# Editing an antibody Fv against VapC45

The site on the putative ribonuclease VapC45 from Mycobacterium tuberculosis posed a problem of mixed chemistry. A loop of phenylalanine, proline and glycine offered nonpolar surface and backbone hydrogen bonding groups, while nearby helices and strands carried both acidic and basic side chains. Any polar group that a binder covered would need a partner to replace its water.

Target sequence: MQPDRNLLADLDHIFVDRSLGAVQVPQLLRDAGFRLTTMREHYGETQAQSVSDHKWIAMTAECGWIGFHKDANIRRNAVERRTVLDTGARLFCVPRADILAEQVAARYIASLAAIARAARFPGPFIYTVHPSKIVRVL

Starting Fv: VH: EVQLVESGAEVKKPGSSVKVSCKASGYTFKKYVMHWVRQAPGQGLEWMGGIYPKRDVAYYAQKFQGRVTITADESTSTAYMELSSLRSEDTAVYYCARAKKKVAWALEVWGQGTTVTVSS VL: QSALTQPASVSGSLGQSVTISCTGTSSDIEDLFGLSWYQQHPGKAPNLMIYETKRISGVSNRFSGSKSGNTASLTISGLQAEDEADYYCSSTDSDPNIVFGGGTKLTVL

Predicted complex (target, then binder):
Amino acid sequence: MQPDRNLLADLDHIFVDRSLGAVQVPQLLRDAGFRLTTMREHYGETQAQSVSDHKWIAMTAECGWIGFHKDANIRRNAVERRTVLDTGARLFCVPRADILAEQVAARYIASLAAIARAARFPGPFIYTVHPSKIVRVL
Amino acid sequence: EVQLVESGAEVKKPGSSVKVSCKASGYTFKKYVMHWVRQAPGQGLEWMGGIYPKRDVAYYAQKFQGRVTITADESTSTAYMELSSLRSEDTAVYYCARAKKKVAWALEVWGQGTTVTVSS
Amino acid sequence: QSALTQPASVSGSLGQSVTISCTGTSSDIEDLFGLSWYQQHPGKAPNLMIYETKRISGVSNRFSGSKSGNTASLTISGLQAEDEADYYCSSTDSDPNIVFGGGTKLTVL
């Protein structure tokens, strides 16, 4: 699937949390034209394993970036949800732990138009990313 | 001091248009979403739409899609709401309201309201 | 009718407590995302009191907000004469649009 280049150009920069893996999902998204920075790239290899959710979520809000991550329990993740509300962060979450990197990347690619539409505005919000749609959960 | 000052009251005939202005001061205009909310006499609040001036992106309540245009002029720190094809039920007070910083849907600062009366 | 339902009126005596409910009645609104409460005195613009159950700076701690399921509550304790006003809840749908409740008139006796 060839993503819309105009939508990609208008989309804010993406931070990819380590929950999506360090290599395969980021590479698949880059190959599709997404502009992103990984946890390792932003914080360095030594710090990347110890950066808290609070810290990277707050960083994305300060930088005007959006965040991509994976969390099967996002609806019950009270700490993350509070952090998003407090910081104004804008997150797009794959709500499953047990899918392949290609399936994760495919969800983001298939929902590019919806993600880009939501990301035109300030937060706070969290959307879950499904195979063919996004759903607001905060 | 953050202030939103709206344009003066208007009396309009059915079928015409109205354009209300909202002059902002005391903050960085482009960094906050500006909303428009109306209130008919004796009725509740009704959201019409909003604009994020930093991106020049407006969005509208479905009810008003096609009749409302919301714009912003960064050089004058002024937002505008234009409602066309006016009917008697559009008689209302029209408020501009600025969102709280980083909370796009919490309407923290309000203008004084502009009364628009639509009558034959 | 709004997708957020509030009672048309509530009343309470000076010094008592009152609770105003706000219920999301559609699937797009029932999660009460972006829940906020506004106070409006006659002839004045609305004033934001609470967002996501947090009080705005300067708002008395007599005002508290909560939500559970599809229902939010604004509780006002130690009622004072100046609390007599209209109160609106608001929430956002998935677009996001802001939706206001129909408003509740609070009478202080």

All structures and binding outcomes here came from computational prediction, and none was measured. Numbering ran sequentially along each chain. Antibody residues are marked heavy or light, and all others belong to the target.

At the start, heavy V33, Y52, V57 and Y59 and the heavy CDR-H3 loop gathered around the target stretch from R120 to P124. Light CDR-L1 and CDR-L3 met the strands bearing Y127 and R136, and CDR-L2 met the helix at L85 and D86. Each step edited the working design, the best so far, and was compared with it.

## Step 1: heavy Y to V at position 52, heavy A to K at 104, light S to Q at 94

Predicted affinity decreased sharply with these edits, and they were dropped. Heavy Y52 and A104 had rested against P122, and the backbone of light S94 had hydrogen bonded to Y127. Lysine may have been too long for the alanine's place, but the new pose was too uncertain to show a cause.

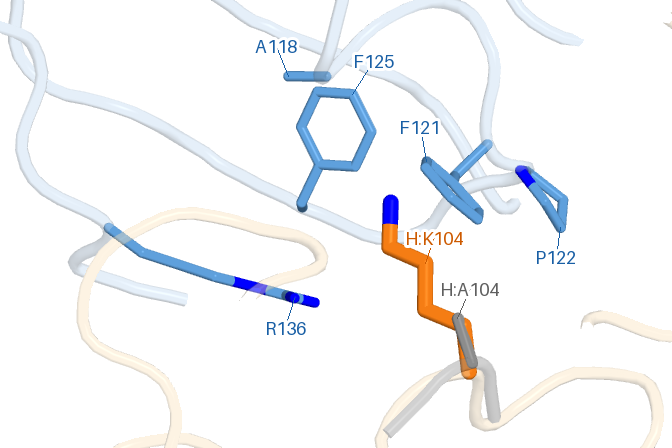
Heavy A to K at position 104 near F121 and P122, with the old binder laid onto the new pose, the old side chain gray, the new one orange and target residues blue. The close-ups each come from a single predicted structure, whose polar contacts are dashed; the text follows the consensus of the predictions, so the two can differ.

## Step 2: heavy K to G at position 102

Glycine at this CDR-H3 position decreased predicted affinity and was not kept. The lysine's salt bridge to E62 gave way to a hydrogen bond between the glycine and G88 backbones. That bond perhaps failed to offset the missing side chain and added flexibility.

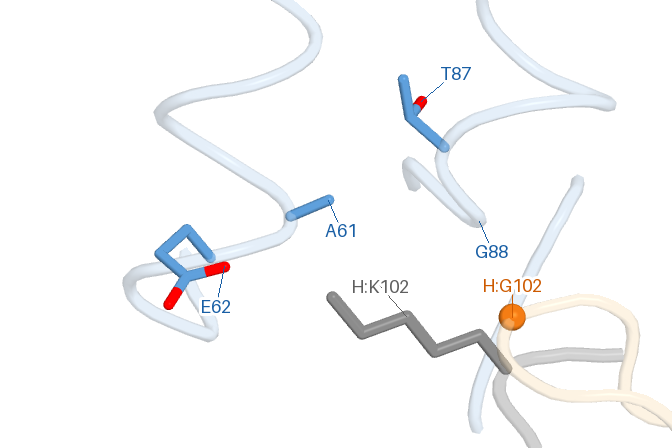
Heavy K to G at position 102, with E62 and G88.

## Step 3: light K to Q at position 54

This CDR-L2 edit left predicted affinity about the same, so lysine stayed. Glutamine gave up the salt bridge to D86 and instead lay against R82 and hydrogen bonded to it, apparently an even trade along the helix.

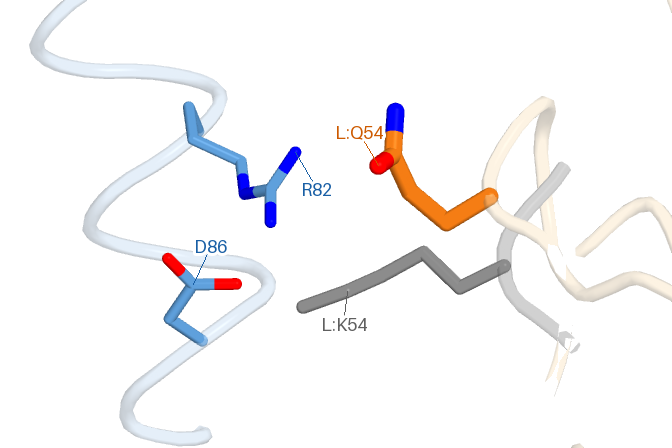
Light K to Q at position 54, with R82 and D86.

## Step 4: light F to E at position 33, light E to I at 52, light D to W at 93

A large decrease in predicted affinity followed, and the edits were discarded. Light F33 had covered R136, V137 and L138, light E52 had touched L85, and the light D93 backbone had bonded to R136. No reliable pose remained. Placing a charge against valine and leucine was plausibly costly, though that edit was not isolated.

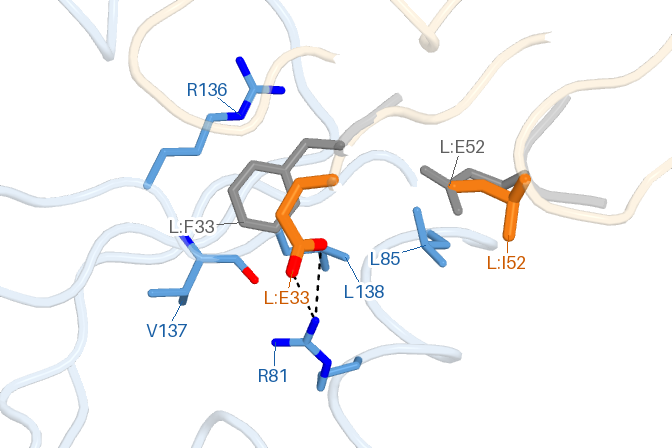
Light F to E at position 33 and E to I at 52, with L85, R136, V137 and L138.

## Step 5: heavy A to G at position 99, heavy K to R at 102, light K to R at 54

Together these edits decreased predicted affinity, and none was kept. Both arginines preserved the lysines' salt bridges, but light R54 sat near the like charge of R82. Heavy position 99 had no steady target contact before or after. Heavy V103 left P124 and heavy A104 lost its backbone bond to G123, so repulsion or a shifted CDR-H3 could have contributed.

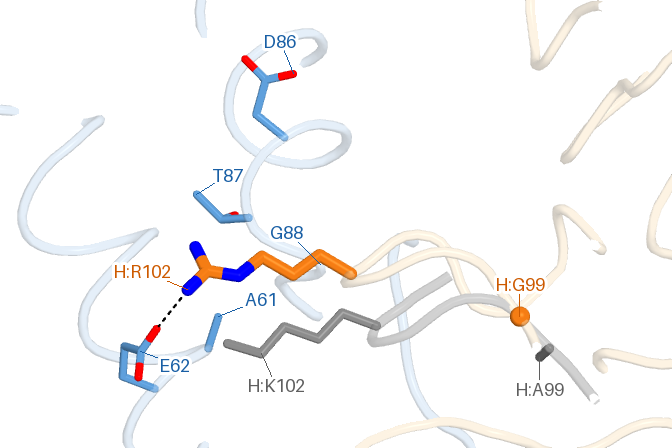
Heavy K to R at position 102 and A to G at 99, with E62, D86 and T87.

## Step 6: heavy K to N at position 102

Predicted affinity held about level with asparagine, and the working design stood. The E62 salt bridge disappeared, but heavy N102 leaned on T87 and hydrogen bonded to the D86 backbone. This suggested that other contacts could stand in for the charge pair.

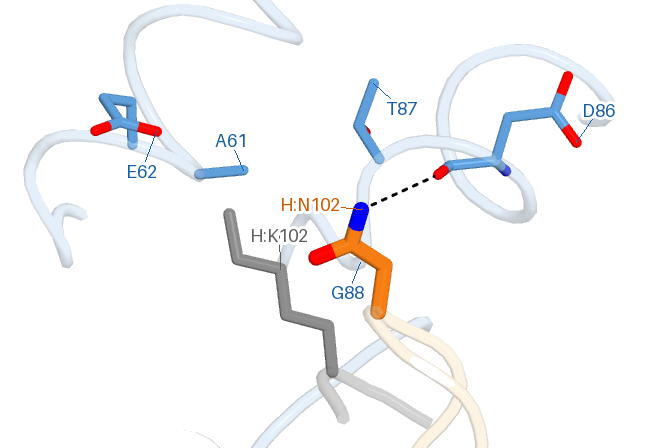
Heavy K to N at position 102, with E62, D86 and T87.

## Step 7: heavy A to I at position 104, light E to Y at 52, light T to I at 92

These larger side chains decreased predicted affinity steeply and were dropped. Heavy A104 had fitted against P122 while bonding to the G123 backbone, light E52 had met L85, and light T92 had hydrogen bonded to R136. Crowding was one possible cause, but there was no dependable pose to check.

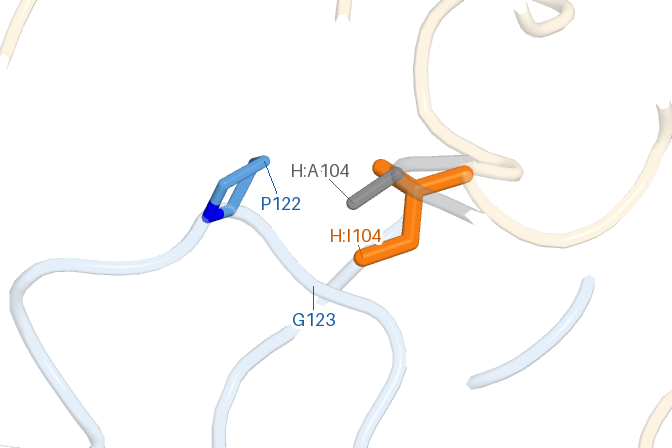
Heavy A to I at position 104, with P122 and G123.

## Step 8: heavy K to L at position 102

With leucine, predicted affinity decreased, so lysine remained. Leucine could not pair with E62 and only grazed T87, G88, G123 and P124. It seemed to surrender a polar interaction without gaining close packing in return.

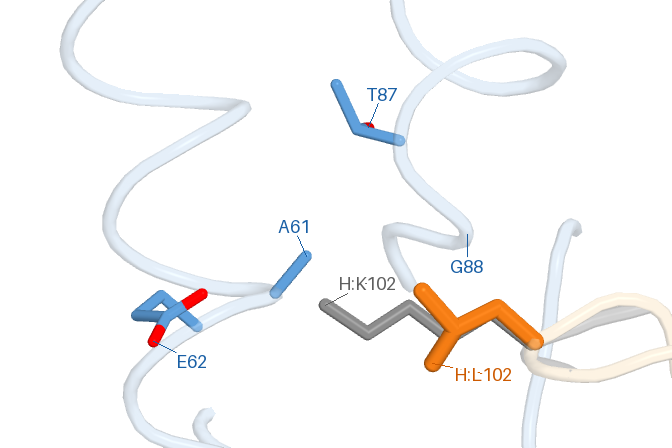
Heavy K to L at position 102, with E62, T87 and G88.

## Step 9: light P to F at position 96

Predicted affinity increased with this CDR-L3 edit, which entered the working design. Proline had made no steady contact, whereas phenylalanine settled against F121, F125, Y127 and R136. Burying a ring among these aromatic side chains probably outweighed the loss of the backbone hydrogen bonds from light D93 and S94. Heavy Y59 also gained a bond to the R120 backbone, and heavy W105 reached L85.

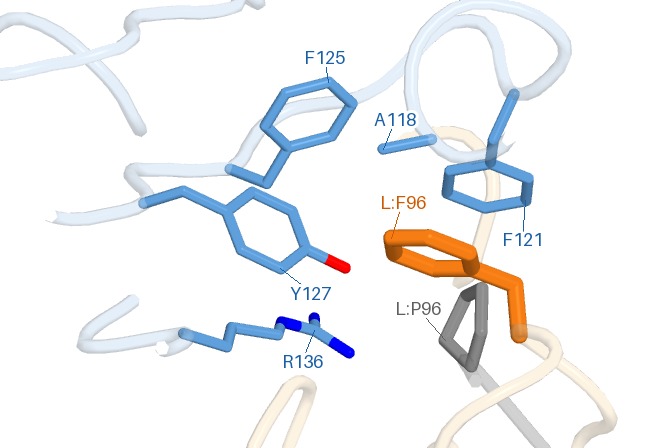
Light P to F at position 96, with F121, F125, Y127 and R136.

## Step 10: heavy Y to D at position 52, heavy A to G at 104, light F to N at 96

The combination made little difference to predicted affinity and was not adopted. Both edited heavy positions lost their packing against P122, although heavy G104 kept the backbone bond to G123. Light N96 still touched F121 and hydrogen bonded to Y127 and R136, while heavy R55 gained bonds to the A119 and R120 backbones. New polar contacts may have balanced the lost packing.

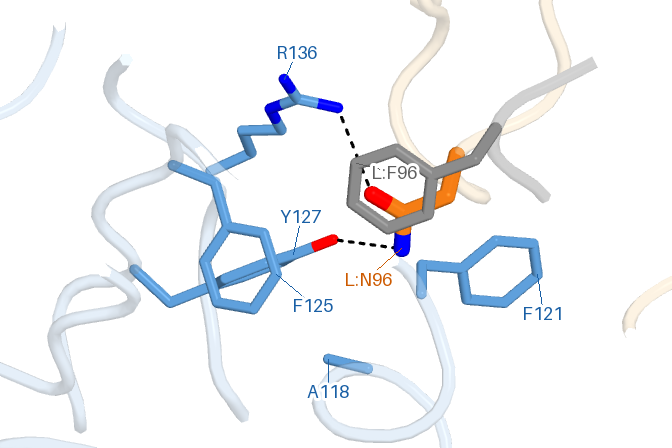
Light F to N at position 96, with F121, Y127 and R136.

## Step 11: heavy K to Y at position 102, light G to N at 34, light T to V at 92

A slight increase in predicted affinity carried all three edits into the working design. Heavy K102 had by then been resting on T87 without its salt bridge. Tyrosine kept that contact and added a backbone bond to G88. In CDR-L1, light N34 formed a hydrogen bond to R136, which glycine had only brushed, while light V92 gave up the threonine's bond to the same arginine.

Nearby, heavy W105 gained packing and a hydrogen bond at P122, as heavy Y52 left that proline and heavy A104 lost its G123 bond. The small net gain could not be assigned to one edit.

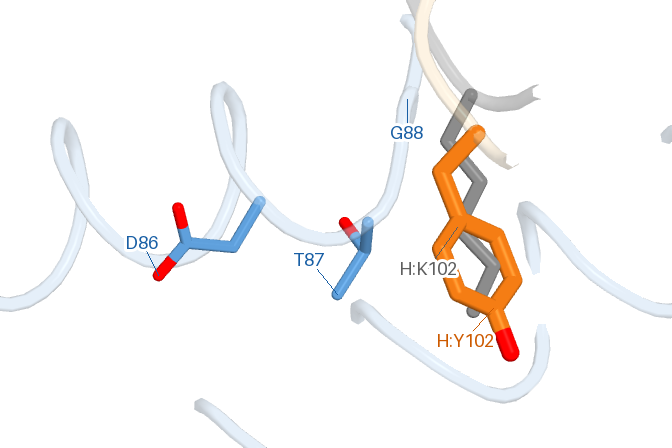
Heavy K to Y at position 102, with T87 and G88.

## Step 12: heavy Y to T at position 102, light N to E at 34, light F to Y at 96

Predicted affinity decreased greatly, and the working design was retained. The replaced residues had engaged separate patches: T87 and G88, R136, and the aromatic cluster around F125. Tyrosine's extra hydroxyl may have fitted that cluster poorly, but no trustworthy pose emerged to separate the effects.

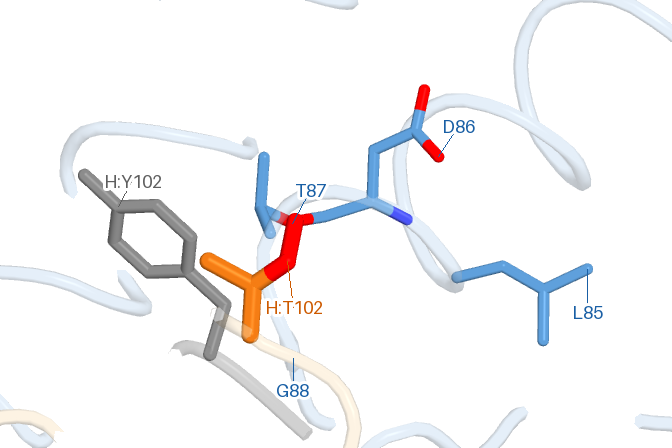
Heavy Y to T at position 102, with T87 and G88.

## Step 13: heavy V to F at position 103

Phenylalanine at this CDR-H3 position increased predicted affinity and was carried forward. Valine had been only skimming L85 and P124. The larger ring lay against P124, and heavy V33 regained contact with P122. Aromatic faces pack well on proline rings, which likely explained the gain.

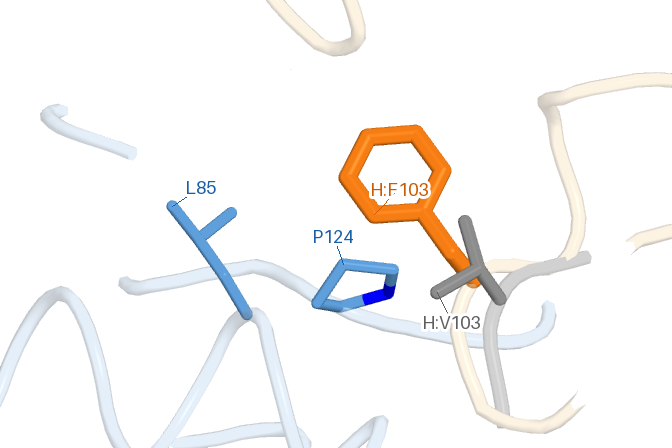
Heavy V to F at position 103, with L85 and P124.

## Step 14: light F to H at position 96

Histidine brought a decrease in predicted affinity and was set aside. It kept contact with F121 and hydrogen bonded to Y127, but lost the packing against F125 and Y127. Heavy W105 also lost a bond to the G123 backbone. The smaller, more polar ring apparently did not repay those losses. Asparagine in step 10 had bonded to R136 as well, but its companion edits prevented a direct comparison.

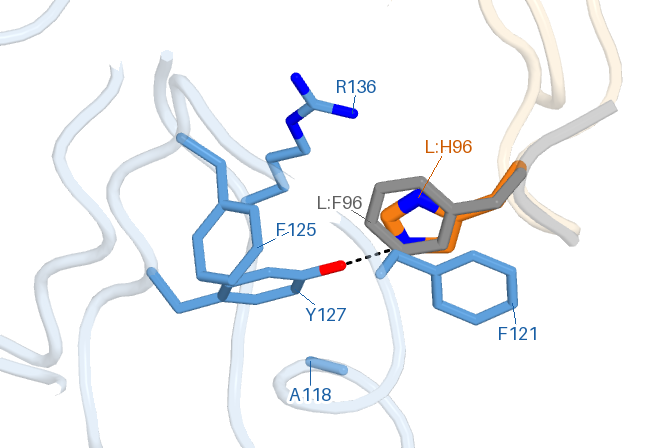
Light F to H at position 96, with F121, F125 and Y127.

## Step 15: light I to P at position 56

Predicted affinity was essentially unchanged by this CDR-L2 edit, so isoleucine stayed. Neither residue made steady contact with the target, consistent with a position outside the interface.

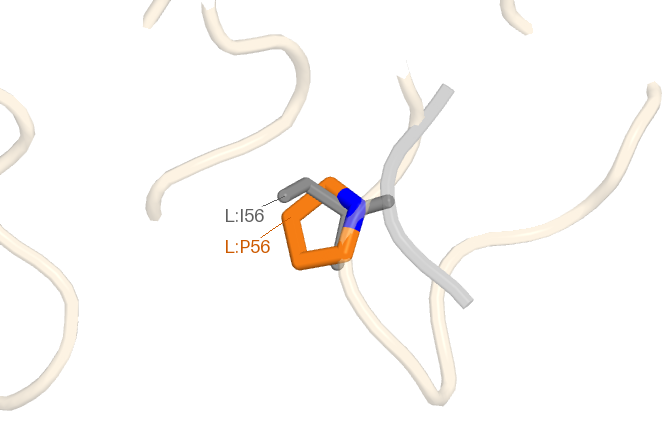
Light I to P at position 56, with no target residue close enough to draw.

## Step 16: light F to W at position 33

Enlarging this CDR-L1 ring decreased predicted affinity, and phenylalanine was kept. Tryptophan covered the same R136, V137 and L138, so the contacts did not explain the result.

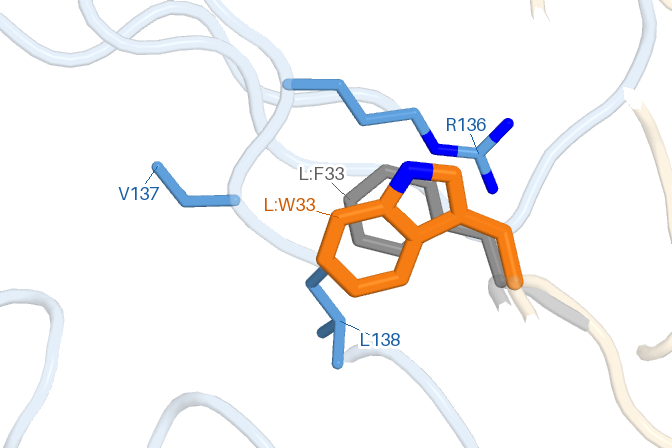
Light F to W at position 33, with R136, V137 and L138.

## Step 17: heavy F to P at position 103

Proline produced a large decrease in predicted affinity and was rejected. It still touched P124, but heavy Y102 lost its backbone bond to G88, heavy V33 left P122, and heavy Y59 lost its bond to R120. Proline's restricted backbone may have reshaped CDR-H3 and displaced its neighbors.

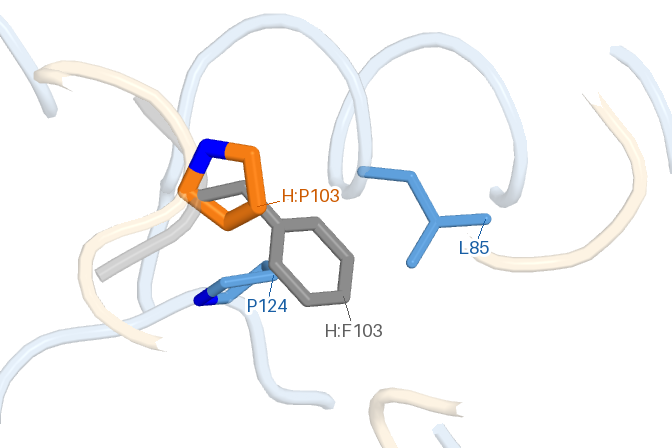
Heavy F to P at position 103, with L85 and P124.

## The final design and what the target favored

The best design was the one from step 13, with far higher predicted affinity than the start and a confidently modelled interface. It carried heavy Y102 and F103 and light N34, V92 and F96.

Final Fv: VH: EVQLVESGAEVKKPGSSVKVSCKASGYTFKKYVMHWVRQAPGQGLEWMGGIYPKRDVAYYAQKFQGRVTITADESTSTAYMELSSLRSEDTAVYYCARAKKYFAWALEVWGQGTTVTVSS VL: QSALTQPASVSGSLGQSVTISCTGTSSDIEDLFNLSWYQQHPGKAPNLMIYETKRISGVSNRFSGSKSGNTASLTISGLQAEDEADYYCSSVDSDFNIVFGGGTKLTVL

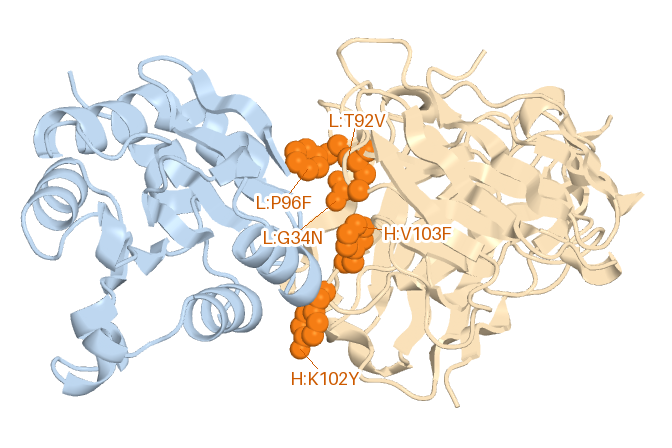
The whole final complex, with the target pale blue, the binder pale orange and side chains that differ from the start as orange spheres.

The predictions favored aromatic packing on and beside the target loop from F121 to P124. The clearest evidence was for phenylalanine at light 96, against F121, F125 and Y127, and at heavy 103, against P124. Heavy V33, Y59, A104 and W105 surrounded P122, and the last three added hydrogen bonds to the target backbone. Along the strand from R136 to L138, phenylalanine was preferred over tryptophan at light 33.

Evidence from combined edits was weaker, but pointed to a small residue at heavy 104, a neutral hydrogen bond partner for R136 such as light N34, and tyrosine at heavy 102 beside T87. The starting salt bridges to E62 and D86 appeared replaceable, while the one from heavy R55 to D12 persisted without being tested.

The predictions disfavored proline at heavy 103, glycine or leucine at heavy 102, and histidine at light 96. Replacing several established contact residues at once often left no reliable pose at all.